Side-chain preferences of a minibinder against a Bacillus helix-turn-helix protein

The target was a helix-turn-helix domain-containing protein from Bacillus: MTLLDDIGFTEEQYRELHERGMSDTEIAREELHCSPSTLSVWKKANGIVIQKPYRLFTLAEWTELRNQNWTHFQIAQHFGFECIDTYFYHARKIGIPRKRRREKVES

The starting design was a 70-residue minibinder: SLLDGLDWFEIMARGFSVLRRMENGEPVSDDDRQFYEEARPHMEAFMRADRRLHRANAAAKGGPAAAANQ

The site was a mostly helical surface where the target's His72, Phe73 and Phe88 formed an aromatic patch, with charged Asp85 and Arg92 alongside. The binder's first helix laid Trp8, Phe9, Met12, Ala13 and Phe16 around target Phe88, while its second helix ran past target residues Asn69 to Gln74. All complexes here were modelled, and the binding outcomes were predicted from them rather than measured. Each trial was built on and compared with the parent, meaning the best design at that point.

In trial 1, Arg20Lys with Leu53Ser was predicted to reduce affinity greatly compared with the parent. Binder Arg20, in the first helix, had formed a salt bridge with target Asp85, and Leu53, in the second, had rested on target Thr71. Lysine keeps the charge but offers fewer hydrogen bonds, and serine covers little surface. Either could have mattered, but the variant had no reliable pose to inspect.

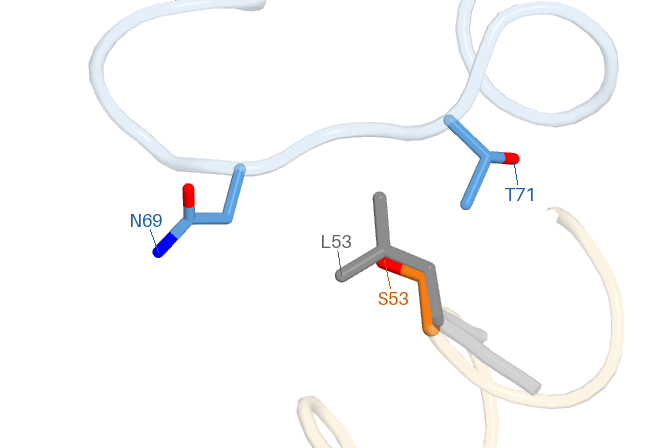
Leu53Ser overlaid on the parent's pose near target Asn69 and Thr71, with the old side chain gray, the new one orange and target residues blue. In every panel, a dashed line is a polar contact in that particular model; the text goes by what most predictions agree on, which may be fewer bonds.

The likely effect of Phe9Trp with Glu10Gln, in trial 2, was much weaker predicted binding. Binder Phe9 had nestled among target His72, Phe88, Ala91 and Arg92, while its neighbour Glu10 paired with that arginine. No dependable complex emerged, perhaps because the larger ring fitted poorly or because neutral glutamine could not form the salt bridge.

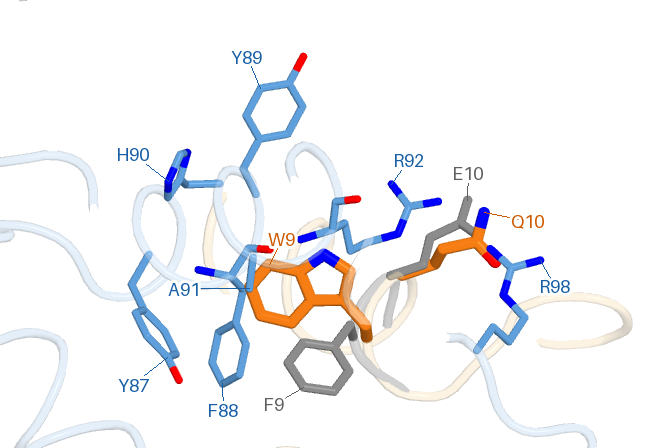
Phe9Trp and Glu10Gln on the parent's pose, beside target Phe88, Ala91 and Arg92.

For trial 3, the computed binding verdict on Gly62Tyr was much worse. This glycine, late in the binder's second helix, had no lasting contact with the target, and the variant could not be placed reliably. The contacts did not explain the loss.

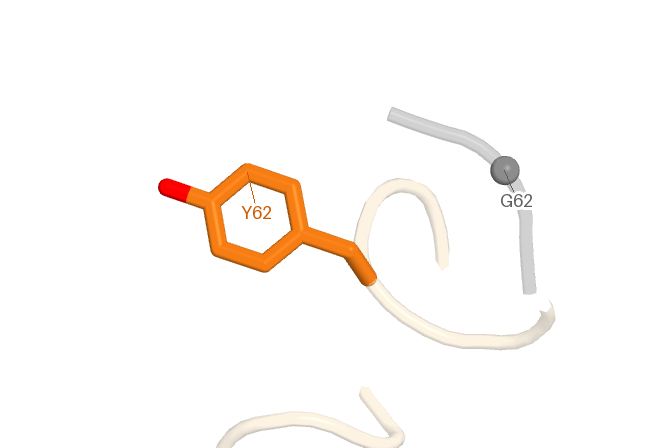
Gly62Tyr on the parent's pose, with no target residue near enough to draw.

When Asp7His and Asn57Tyr were applied in trial 4, modelled binding weakened sharply. Asp7, in the binder's opening loop, had paired with target Arg92, and binder Asn57 had hydrogen-bonded to the backbone of target Asn69. The new pose was uncertain, leaving both the lost charge and the replacement of a compact amide with a ring as possible causes.

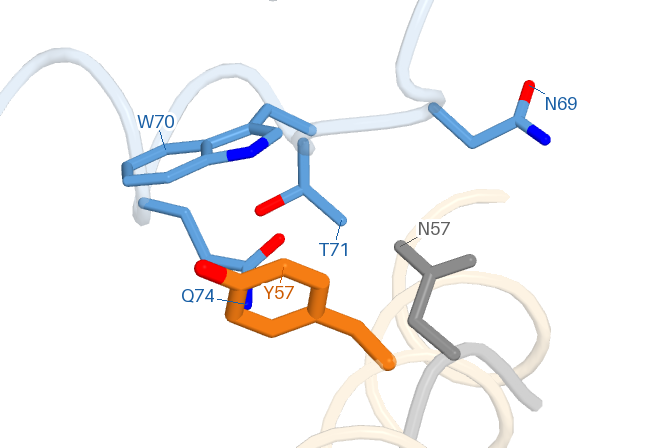
Asn57Tyr on the parent's pose, near target Asn69, Thr71 and Gln74.

With Phe9Tyr and Arg20Ile, in trial 5, the complex was predicted to form far less readily. Tyrosine added a hydroxyl where binder Phe9 had met target Phe88 and Ala91, and isoleucine could not pair with target Asp85. Burying either a hydroxyl or a carboxylate without a partner is costly, though the lack of a clear pose left this a guess.

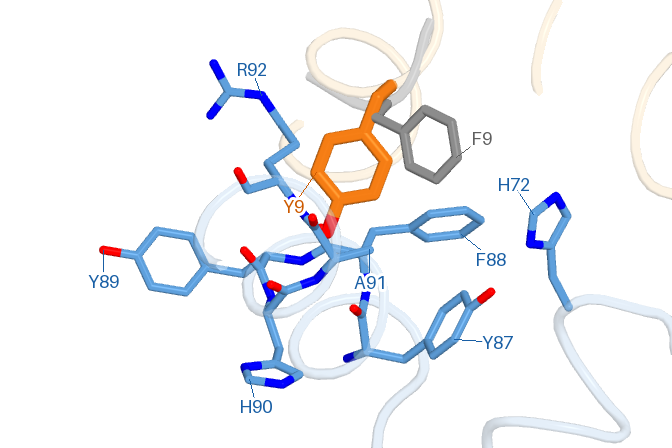
Phe9Tyr on the parent's pose, among target His72, Phe88, Ala91 and Arg92.

In trial 6, Asp7Leu with His42Phe was expected to lower affinity severely. Binder His42, in the second helix, had made no regular target contact, whereas leucine at position 7 removed a charge facing target Arg92. That suggested the salt bridge mattered, but the pose was unresolved and the substitutions were not tested separately.

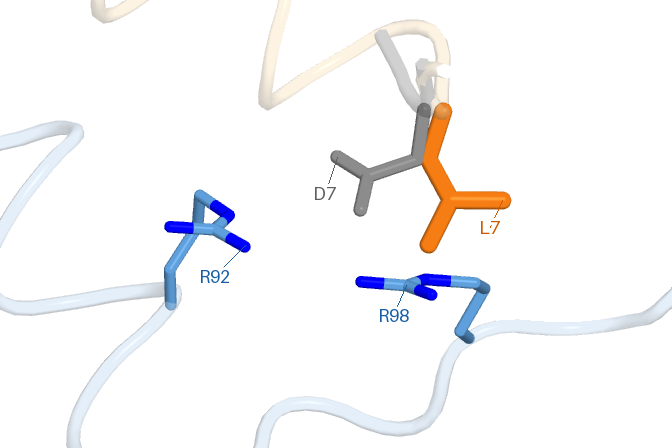
Asp7Leu on the parent's pose, near target Arg92 and Arg98.

Compared with the parent, still the starting design, Gln34Arg with Leu53Gln in trial 7 was predicted to enhance affinity. The pose shifted, with binder Gln53 lying against target Thr71 as leucine had, while binder position 34 still made no steady contact. A polar amide may suit threonine's surroundings better, although neither substitution could be credited alone. Both were carried forward.

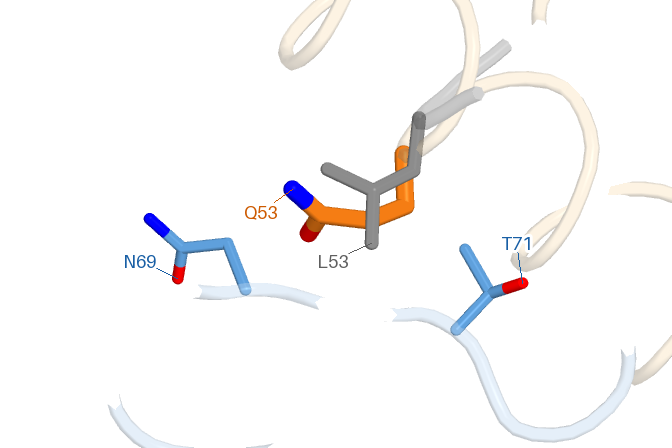
Leu53Gln beside target Asn69 and Thr71.

The likely effect of Glu10Asp with Phe16Ile, in trial 8, was far weaker modelled binding. Binder Phe16 had covered target Ile84, Asp85 and Phe88, which branched isoleucine might do poorly. Aspartate kept the charge of binder Glu10 but may have fallen short of target Arg92. There was no trustworthy pose to check either idea against.

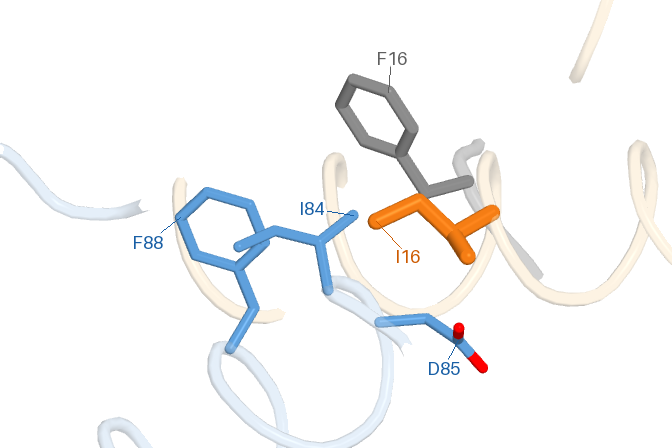
Phe16Ile on the parent's pose, against target Ile84, Asp85 and Phe88.

For trial 9, the predicted verdict on Arg20Tyr with Phe46Ala was worse binding. Binder Tyr20 still touched target Cys83 and Asp85, but without the salt bridge. In the binder's second helix, Phe46 had spanned target His72, Phe73 and Phe88, whereas alanine only grazed Phe73. The binder shifted and its Phe16 and Met47 met that ring, perhaps compensating in part.

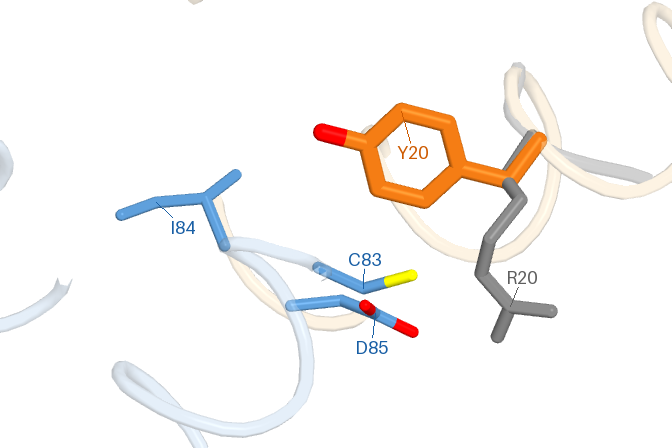
Arg20Tyr near target Cys83, Ile84 and Asp85, with the parent overlaid on the new pose.

When Asp50Glu was applied in trial 10, predicted binding strengthened. In the parent's second helix, Asp50 had touched target Thr71 and Phe73 and hydrogen-bonded to the threonine. Glutamate gave up that bond but added packing against target His72 and hydrogen bonds to the backbone of His72 and Phe73, bonds the starting design had also made. Its extra methylene probably gave the reach needed in the shifted pose. Binder Asp7 and Met47 also settled against target Arg92 and Phe73, respectively, and the substitution was kept.

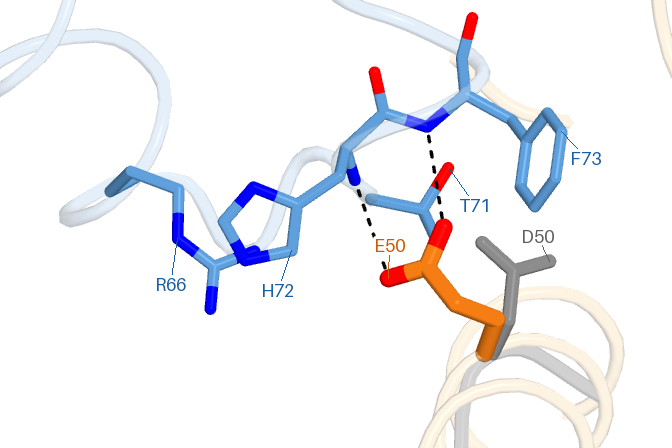
Asp50Glu near target Thr71, His72 and Phe73, with the parent overlaid on the new pose.

With Ala58Ile and Gly62Tyr, in trial 11, the complex was predicted to form more readily. Neither second-helix position held a steady target contact before or after. The pose moved and binder Phe9 left target His72, which did not explain the gain. Gly62Tyr alone had fared badly in trial 3, so its effect apparently depended on Ile58 or on the substitutions kept since. This variant became the parent.

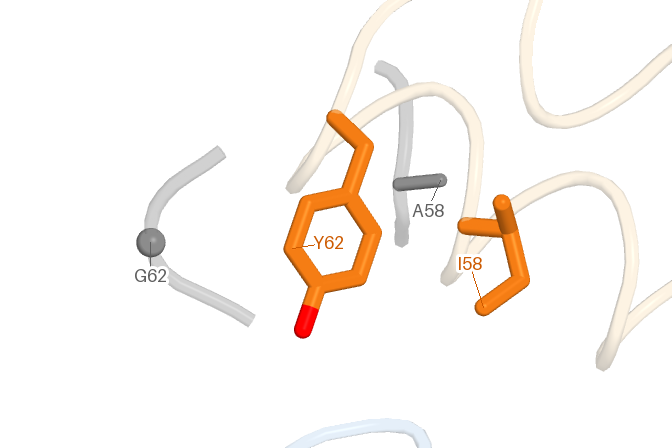
Ala58Ile and Gly62Tyr, with no target residue near enough to draw.

In trial 12, Trp8His with Arg14Phe was expected to lower affinity greatly. Binder Trp8 had lain against target His72, Phe88 and Arg98, while binder Arg14 only brushed target Tyr89. Neither replacement held a contact, although binder Phe9 regained target His72. Losing the broad indole surface seemed the likelier cause.

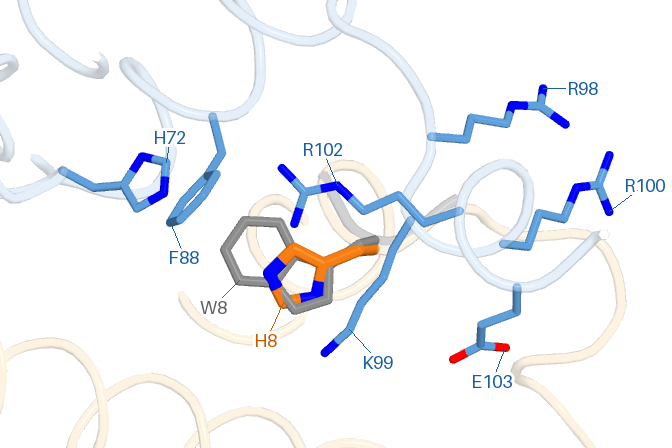
Trp8His near target His72, Phe88 and Arg98.

Trp8Asp alone, in trial 13, was predicted to reduce affinity relative to the parent. Aspartate merely skimmed target Arg98 and Arg101, and binder Phe16 lost target Phe88. Binder Asp7 gained a salt bridge to target Arg98 and binder Phe9 returned to target His72, but these gains apparently could not replace the tryptophan's packing.

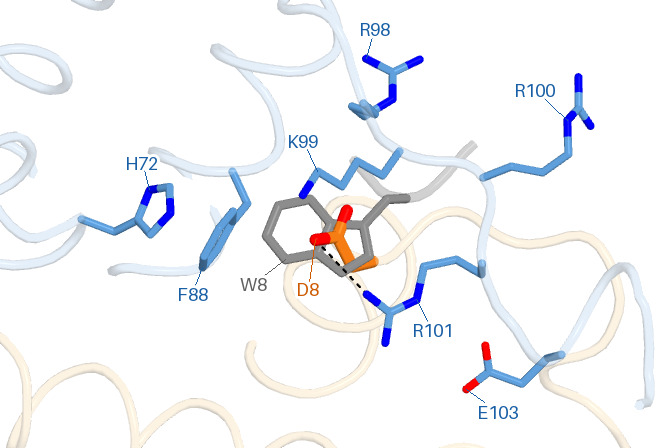
Trp8Asp near target His72, Phe88, Arg98 and Arg101.

The likely effect of Phe16Gln with Glu50Lys, in trial 14, was much weaker computed binding. Glutamine put a polar group where a ring had covered target Ile84 and Phe88, and lysine's side chain could not accept hydrogen bonds from the backbone of target His72 and Phe73. Either might explain why no convincing pose appeared.

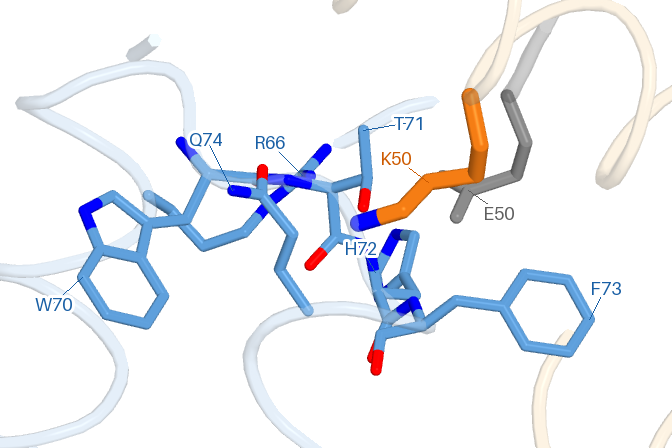
Glu50Lys on the parent's pose, beside target Thr71, His72 and Phe73.

For trial 15, the modelled binding verdict on Phe9Val with Phe46Tyr was far worse. In this parent, binder Phe9 had reached target Trp62, Phe88, Ala91, Arg92, Ile96 and Arg98, of which valine retained only Phe88, Arg92 and Ile96 in a shifted pose. Binder Tyr46 kept the old ring's partners. An underfilled pocket around position 9 was the simplest reading, though the new hydroxyl may also have hurt.

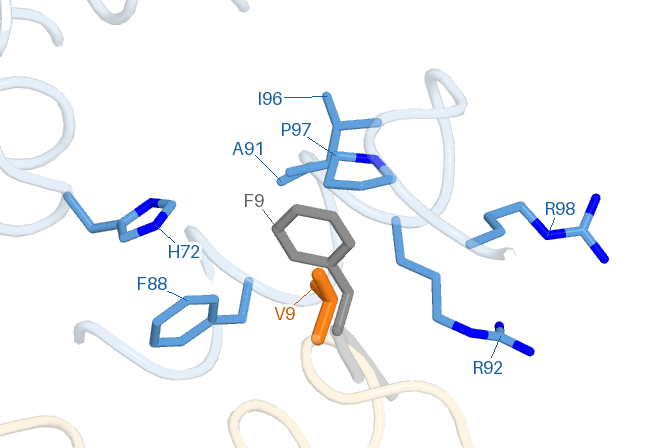
Phe9Val among target Phe88, Ala91, Arg92, Ile96 and Arg98.

When Leu3Tyr and Phe46Gln were applied in trial 16, predicted binding weakened greatly. Position 3, in the binder's opening loop, lost only a glancing touch with target Arg100. Binder Gln46 lost target Phe73 and Phe88 and scarcely reached His72, probably the larger cost. The pose shifted, and new contacts from binder Phe9 to target His72 and binder Glu50 to target Thr71 did not make up the difference.

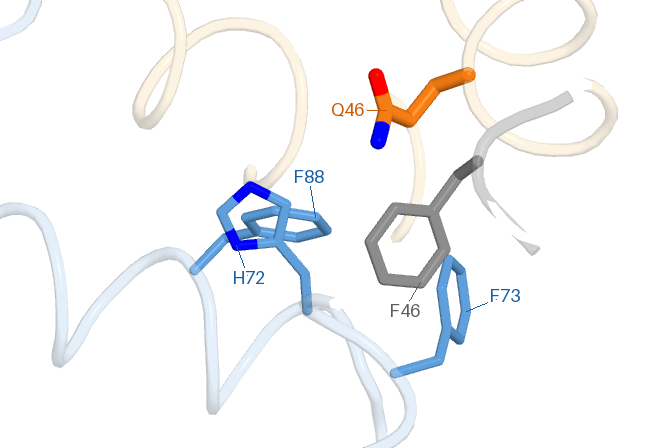
Phe46Gln beside target His72, Phe73 and Phe88.

With Phe9Asn and Asn57Asp, in trial 17, the complex was expected to form much less readily. A small polar side chain replaced the ring in a largely hydrophobic pocket. Binder Asn57 had hydrogen-bonded to target Gln74 and the backbone of target Asn69, and aspartate lacks the amide's ability to donate such bonds. Both were plausible causes, but no reliable pose was obtained.

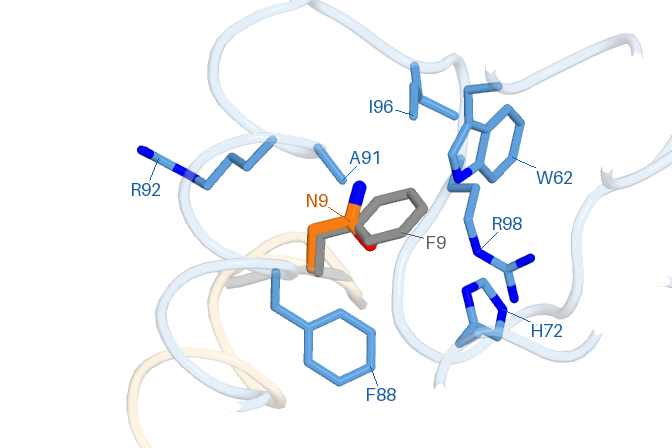
Phe9Asn on the parent's pose, among target Trp62, Phe88, Ala91 and Ile96.

The best design overall came from trial 11 and carried Gln34Arg, Asp50Glu, Leu53Gln, Ala58Ile and Gly62Tyr. It was predicted to bind far better than the start, with a confidently modelled interface.

Its sequence was: SLLDGLDWFEIMARGFSVLRRMENGEPVSDDDRRFYEEARPHMEAFMRAERRQHRANIAAKYGPAAAANQ

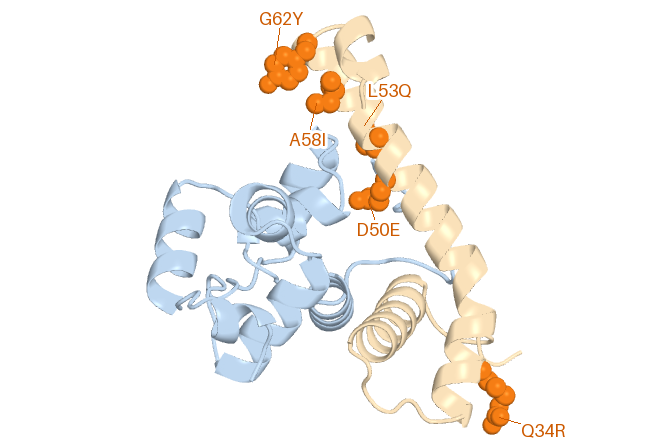
The whole final complex, with the target pale blue, the binder pale orange and side chains that differ from the start as orange spheres.

Taken together, the predictions favored an aromatic core of binder Trp8, Phe9, Phe16 and Phe46 around target Phe88 and the neighbouring His72 and Phe73. Around that core, they favored acidic side chains at binder positions 7 and 10 for target Arg92, and arginine at binder position 20 for target Asp85. Along the binder's second helix, the preferred set was Glu50 for the backbone of target His72 and Phe73, Gln53 against target Thr71, and Asn57 for target Asn69 and Gln74. Binder Arg34, Ile58 and Tyr62 accompanied gains without steady contacts, so they may not transfer to another design.

Among the interface positions, only 8 and 50 were tested alone, making tryptophan and glutamate there the best-supported choices. With that caution, the predictions argued against shrinking the core rings or making them polar, swapping Phe9 for a larger ring, and removing, shortening or reversing the charged side chains around the core.